Mutating a nanobody against an integrase SAM-like domain

The target is the integrase SAM-like N-terminal domain-containing protein from Oscillospiraceae.

Target sequence: MAIPELQEEFAQYLTANYNYSHPRHMASEVFYSYRHDIGIPFEEIFRSDTSMEHAKELLIQYFERIGRKSPKGHAQVHYNDWIRFKEFLEHKSSR

Starting nanobody, numbered sequentially like the target: QVQLVESGGGSVQAGGSLRLSCAASGYTSSIAIVAWFRQAPGKGDERVAVINTGKGITNYADSVKGRFTISQDNAKNTVYLQMNSLKPEDTALYYCASGSDEDRGSFFDNWGQGTQVTVSS

Here is the predicted structure of the unmutated complex.
């Protein structure tokens, strides 16, 4: 499935199962917002739990670079969003 | 709550320039970071620039480095995106988002509706 359709399906999943203010934009953050800044392909992030932990570490470094307060805390928020995407993939494959 | 309104989009020939504005209103003292995103037809969203509004630190996507500049005017609660040397692949809906330093669910809490930029060859 093409990435824009998968992103739209994820946004629908978030709408159905969670109370996000802007599920389409949250979905786009998972797909696009930080992959260029952390230097690894989107698919690599989700290959394993070890890959997700590595991507989280790179995101901490990114937040430090831009002067974000609580870089570990903000990276954890994105890591939790990545967990939601993994849930979505498991839900999608069990249908 | 924070509201964001973009302006300054339009049509321009390749090589041209545009300046976008992201005007914030409401609880603007909570804003710690502002980013510009773009959504090209048939593609997902890309974050092209970000600014830490307190420290002035900026960061850019590789695709726009050297051509785009993010800046702010805190007296007007406005963030700008100066886009120079525009290319047809820069054609997209451009929208801004803001986030606070507080730990809440999403990194960006508020999103604008966007302004269209079209670059013809």
């Amino acid at each position: 499935m093409a990435i824009p359709e998968l992103q739209e399906e994820f946004a629908q999943y978030l709408t159905a199962n969670y109370n996000y203010s802007h599920p389409r934009h949250m979905a786009s953050e998972v797909f696009y917002s930080y992959r260029h800044d952390i230097g690894i392909p989107f698919e690599e992030i989700f290959r394993s739990d070890t890959s997700m932990e590595h991507a989280k570490e790179l995101l901490i470094q990114y937040f430090e670079r831009i002067g974000r307060k609580s870089p570990k805390g903000h990276a954890q928020v994105h890591y939790n969003d990545w967990i939601r995407f993994k849930e979505f993939l498991e839900h999608k494959s069990s249908r | 709550q924070v509201q964001l309104v973009e302006s300054g989009g339009g049509s321009v020939q390749a090589g041209g320039s545009l300046r976008l504005s992201c005007a914030a209103s409401g609880y603007t003292s909570s804003i710690a970071i502002v980013a510009w995103f773009r959504q090209a037809p048939g593609k997902g969203d890309e974050r092209v620039a970000v600014i830490n509004t307190g420290k002035g630190i900026t960061n850019y996507a590789d695709s726009v480095k050297g051509r785009f500049t993010i800046s702010q005017d805190n007296a007007k609660n406005t963030v700008y995106l100066q886009m120079n040397s525009l290319k047809p692949e820069d054609t997209a809906l451009y929208y801004c988002a803001s986030g606070s330093d507080e730990d809440r669910g999403s990194f960006f809490d508020n999103w604008g509706q966007g302004t269209q930029v079209t670059v013809s060859s």

Every structure and binding outcome here comes from computation, and none has been measured.

Problem: Is the S106R variant predicted to bind less or more avidly than the starting design?

Solution: More avidly. Binder S106, in CDR3, only grazes target V77. Arginine lies against target Y20, M26 and V77 and forms a salt bridge with D81, so its length and charge probably both help. Binder G105 also gains a backbone hydrogen bond to target H74. S106R is carried forward.

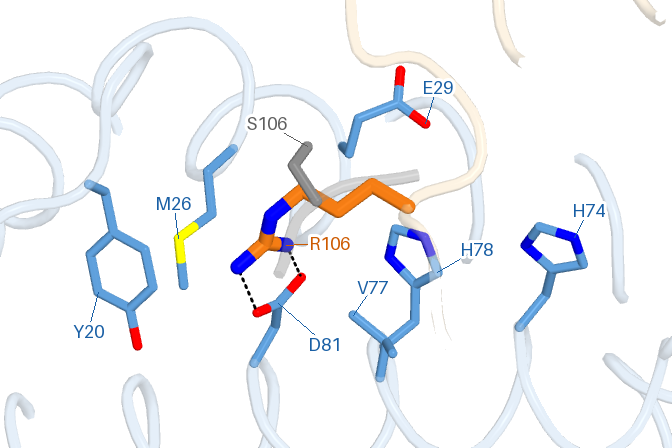
S106R near target M26, V77 and D81, with the old side chain gray, the new one orange and target residues blue. Dashes in these pictures mark polar contacts in a single prediction; a bond that most other predictions lack is treated as absent in the text.

Problem: Could F107P with F108L, both in CDR3, boost the binder's predicted avidity?

Solution: Yes, it likely boosts binding greatly. Binder F107 rests on target Y62, F63, I66, R68 and H78. Proline sits against F63, H74 and V77 and keeps a backbone hydrogen bond to R68. Its compact ring may suit this site and stiffen the loop. Binder L108, like the phenylalanine before it, only skims the target. Both mutations are kept, and their contributions cannot be separated.

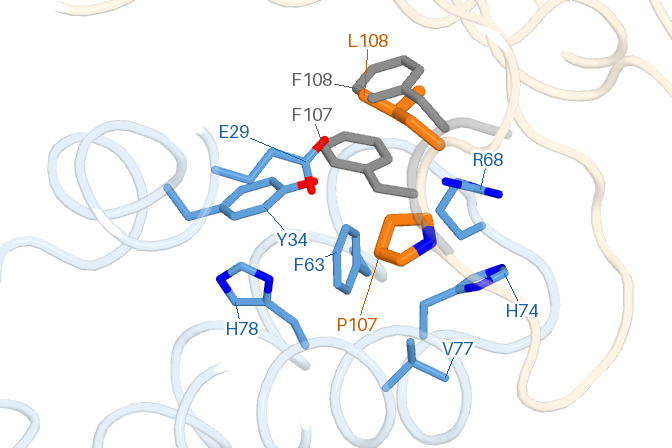
F107P and F108L among target E29, Y34, F63, H74 and V77.

Problem: Does the E102D variant hold on more tightly in the model than the best design so far?

Solution: Seemingly not; its grip loosens sharply. Binder E102, in CDR3, brushes target S70 and H74, while aspartate brushes only H74. More tellingly, neighbouring binder D101 loses its salt bridge to target R68. The shorter side chain may shift the loop despite keeping its charge. E102 stays.

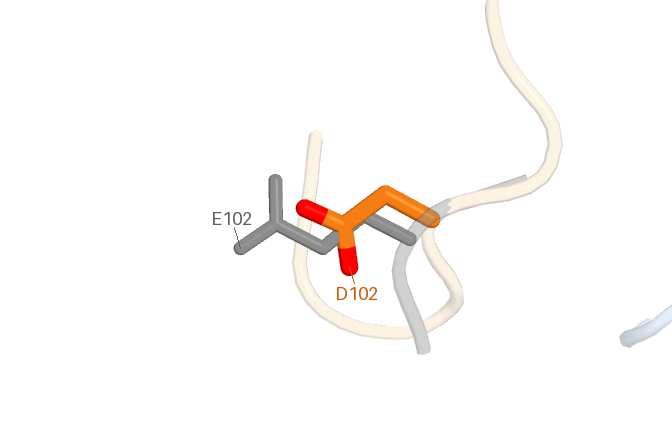
E102D, with no target residue close enough to be drawn.

Problem: What verdict would you give the CDR3 pair G99Y and R106K for predicted binding?

Solution: Very unfavourable; binding goes down, and no reliable pose emerges. Binder G99 lies just beside target R68, where a tyrosine ring may not fit. Lysine keeps the charge of binder R106 but may pair less well with target D81. Either could be responsible, and both are dropped.

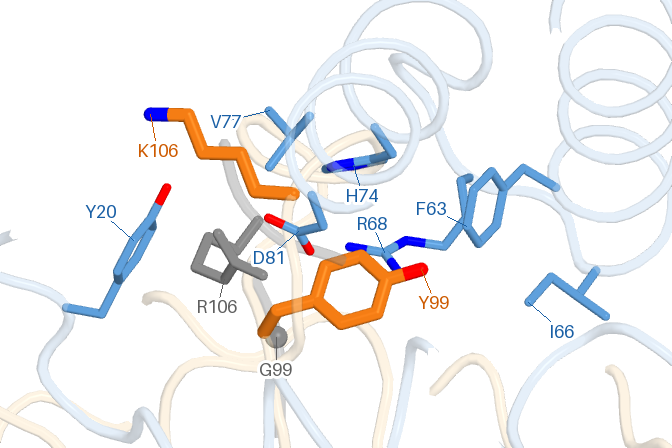
R106K and G99Y, overlaid on the earlier pose near target R68, V77 and D81.

Problem: What does N52R, in CDR2, do to predicted affinity?

Solution: It reduces it greatly. Binder N52 hydrogen-bonds to the backbone of target I66 and G67, where a helix turns into a loop. The arginine variant cannot be placed with confidence, which suggests that this spot needs a short polar side chain. N52 stays.

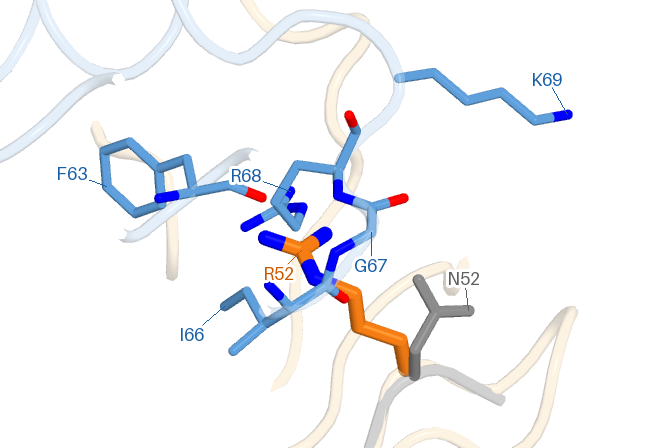
N52R, overlaid on the earlier pose beside target I66, G67 and R68.

Problem: How does I57V with D101N change modelled binding?

Solution: It erodes binding severely, leaving the pose uncertain. Binder I57, in CDR2, leans on target I66, and valine offers less nonpolar surface. Binder D101, in CDR3, pairs with target R68 and rests against K69, and asparagine lacks the charge for that pairing. Either loss could matter, and neither mutation is kept.

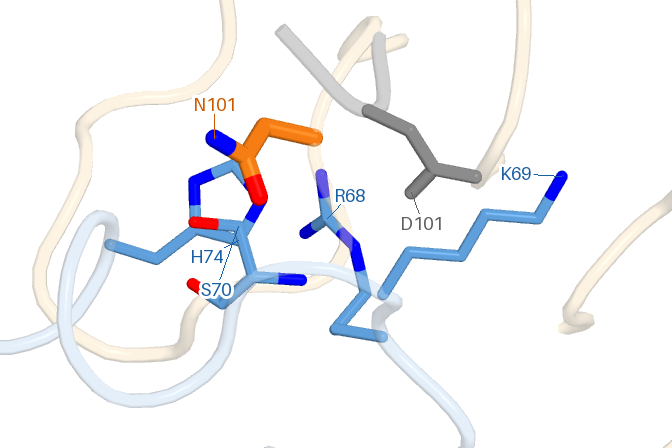
D101N, overlaid on the earlier pose near target R68 and K69.

Problem: Is the variant with G99E and D101F expected to bind less or more avidly than the best design so far?

Solution: Far less avidly, with no dependable pose. Phenylalanine removes the charge that binder D101 presents to target R68. Glutamate at binder position 99 evidently cannot make up for it, and may itself crowd the space that glycine leaves. Both are discarded.

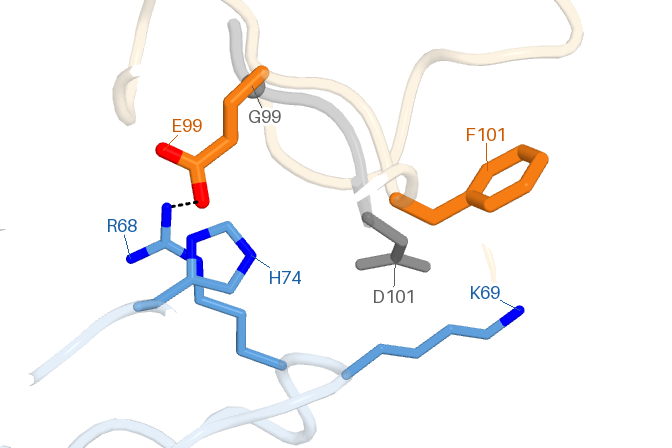
D101F and G99E with target R68, K69 and H74.

Problem: Could I33H with D101E boost predicted avidity?

Solution: No, it likely reduces binding a great deal, and the pose is unresolved. Binder I33, in CDR1, nestles against target I66 and R68, a surface that may suit polar histidine poorly. Glutamate keeps the charge of binder D101 but could overshoot target R68. The blame cannot be divided, and both are dropped.

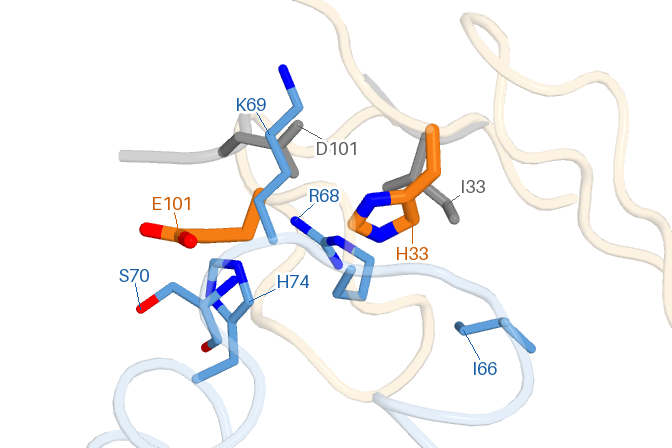
D101E and I33H, overlaid on the earlier pose near target I66, R68 and K69.

Problem: Does the variant with G54K and R104D hold on more tightly in the model?

Solution: Seemingly yes. Binder position 54, in CDR2, makes no lasting contact as glycine or lysine. In CDR3, binder R104 skims target S70, G73 and V77, whereas aspartate settles against G73. Binder D103 loses a hydrogen bond to target S70. Removing a long cation near the target's basic loop may help, but the contacts do not clearly explain the gain. Both mutations are carried forward.

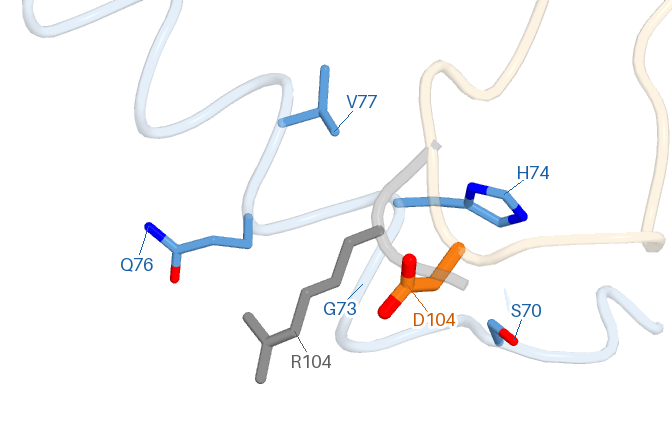
R104D beside target S70, G73, H74 and V77.

Problem: What verdict would you give N52Q for predicted binding?

Solution: Strongly unfavourable; binding goes down, and the model finds no convincing pose. Glutamine offers the same amide as binder N52, one carbon further out. Together with N52R, this suggests that bonding to the backbone of target I66 and G67 depends on precise reach. N52 stays.

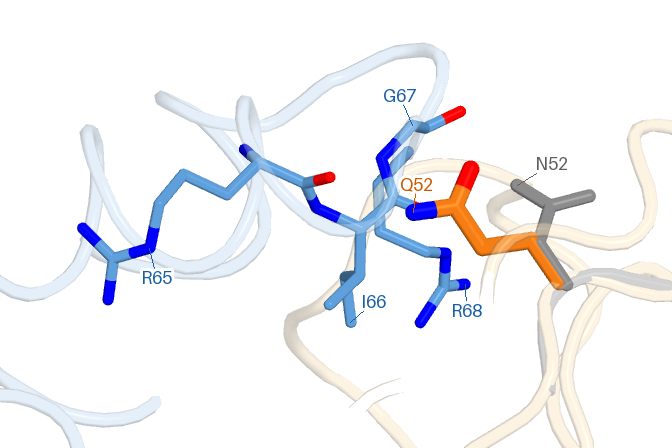
N52Q, overlaid on the earlier pose near target I66 and G67.

Problem: What does L108T, in CDR3, do to predicted affinity?

Solution: It reduces it sharply. Binder L108 hardly meets target E29, and threonine gains a hydrogen bond to it. However, binder R106 loses a salt bridge to that same E29, while binder I33 and D104 lose their packing on target I66 and G73. Threonine may compete for E29 or support the loop less well than a larger nonpolar residue. L108 stays.

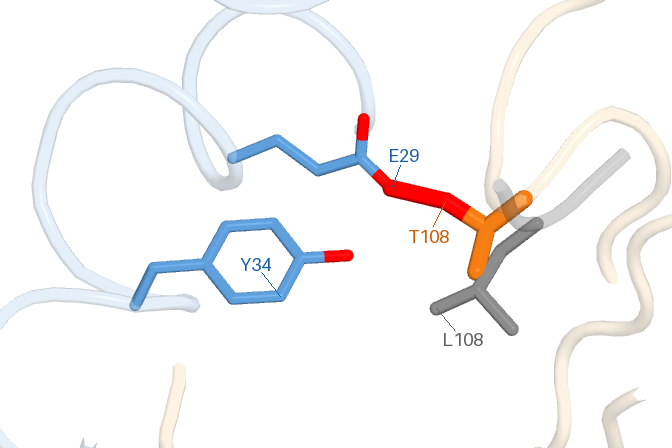
L108T with target E29 and Y34.

Problem: How does the CDR3 pair D103S and D104G change modelled binding?

Solution: It leaves binding about as is. Serine, like binder D103, only brushes target S70 and H74. Glycine trades the packing of binder D104 on target G73 for several glancing contacts. Neither negative charge appears essential here. The best design so far is unchanged.

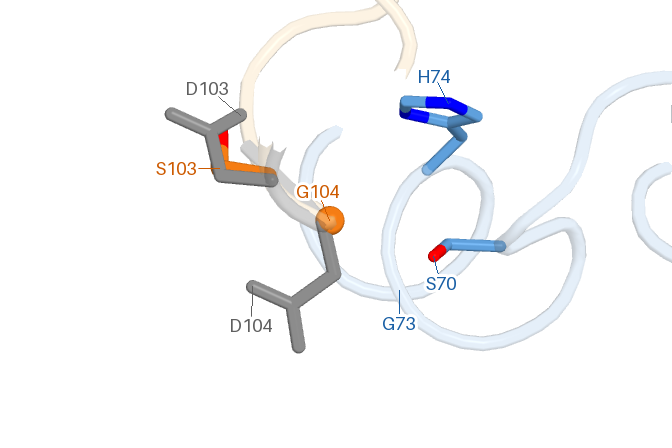
D104G and D103S near target S70, G73 and H74.

Problem: Is the variant with D101W and P107N expected to bind less or more avidly than the best design so far?

Solution: Much less avidly, and its placement is uncertain. Binder D101 pairs with target R68 and hydrogen-bonds to the K69 backbone, roles that bulky, uncharged tryptophan is ill suited to fill. Asparagine replaces binder P107, which fits against target F63, H74, V77 and H78, with something more polar and flexible. Either could do the damage, and both are dropped.

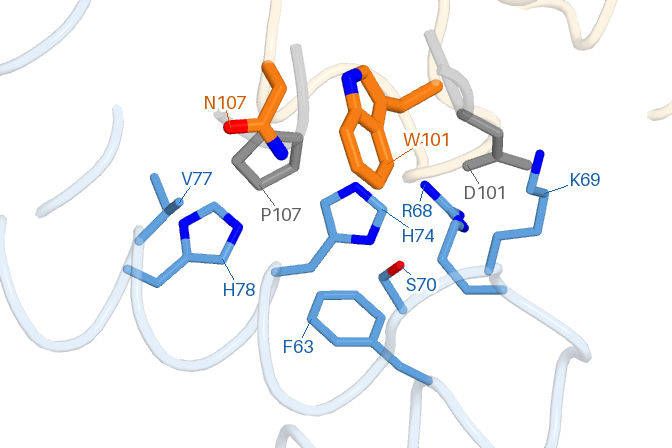
P107N and D101W with target F63, R68, K69, H74 and V77.

Problem: Could I57L with S100P boost predicted avidity?

Solution: No, it likely reduces binding heavily, and no trustworthy pose results. Leucine changes the shape that binder I57 presents to target I66. Binder S100, in CDR3, bonds through its backbone to target R68, and proline, which restricts the backbone and has no amide hydrogen, could disturb that. Neither is tested alone, and neither is kept.

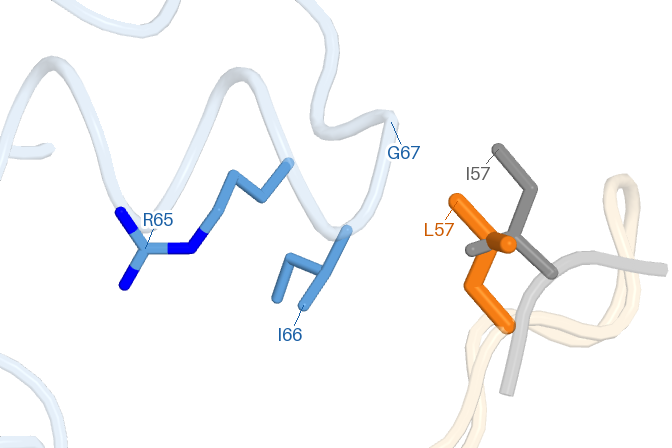
I57L beside target R65, I66 and G67.

Problem: Does the variant with D101E and D104H hold on more tightly in the model?

Solution: Seemingly not; its grip loosens greatly. Binder E101 still touches target K69, but the salt bridge to R68 and the hydrogen bond to the K69 backbone are gone. Binder H104 only grazes target G73 and V77, and the bridge from binder R106 to target E29 also disappears. Charge alone seems insufficient at position 101, although histidine may share the blame. Both are discarded.

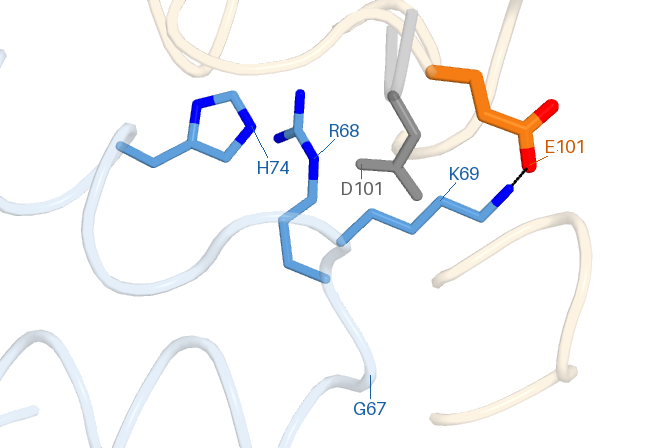
D101E near target R68, K69 and H74.

Problem: What verdict would you give I33L with D101Y for predicted binding?

Solution: Very unfavourable; binding goes down, and the pose is in doubt. Leucine may fit target I66 and R68 differently from binder I33, while tyrosine cannot form the salt bridge of binder D101. Both are dropped. Every variant that replaces D101 fares far worse, though each carries a second mutation.

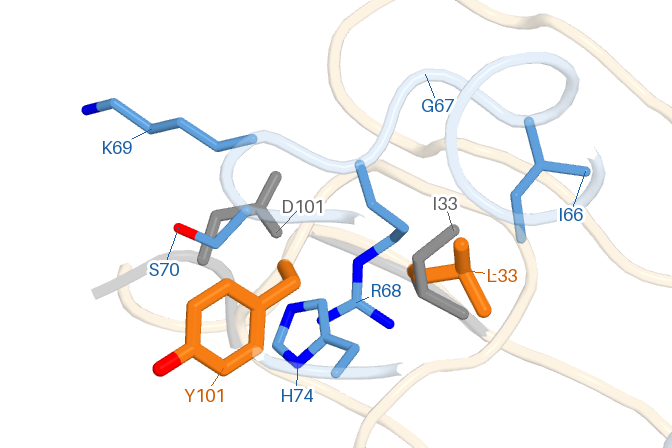
D101Y and I33L, overlaid on the earlier pose near target I66, R68 and K69.

The best design overall comes from the G54K and R104D step and also carries S106R, F107P and F108L. It is predicted to bind far better than the start, with a confidently modelled interface.

Final sequence: QVQLVESGGGSVQAGGSLRLSCAASGYTSSIAIVAWFRQAPGKGDERVAVINTKKGITNYADSVKGRFTISQDNAKNTVYLQMNSLKPEDTALYYCASGSDEDDGRPLDNWGQGTQVTVSS

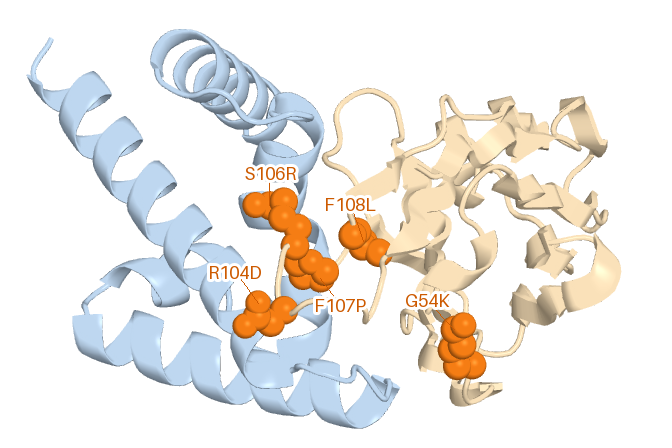
The final complex, with the target pale blue, the binder pale orange and side chains that differ from the start as orange spheres.

The predictions favour a binder that grips the target's I66 to K69 stretch with closely fitted side chains: asparagine at binder position 52 for the backbone, aspartate at 101 for R68, and isoleucines at 33 and 57 against I66. The evidence is firmest for N52, which is tested alone. On the neighbouring helices, they favour arginine at 106 to reach target E29 and D81, and proline at 107 against target F63, H74, V77 and H78, with nonpolar leucine beside it at 108. Binder framework residues R47 and W111, never varied here, extend the interface to target D37 and Y62, and to H22, H25 and E29, respectively.

Binder positions 103 and 104 appear to tolerate small neutral residues. The predictions argue against lengthening 52, shortening 102 or placing threonine at 108 and, less directly, against replacing D101, adding bulk at 99 or putting proline at 100. Against this target, even a swap that preserves charge or adds a hydrogen bond can cost a great deal of predicted binding.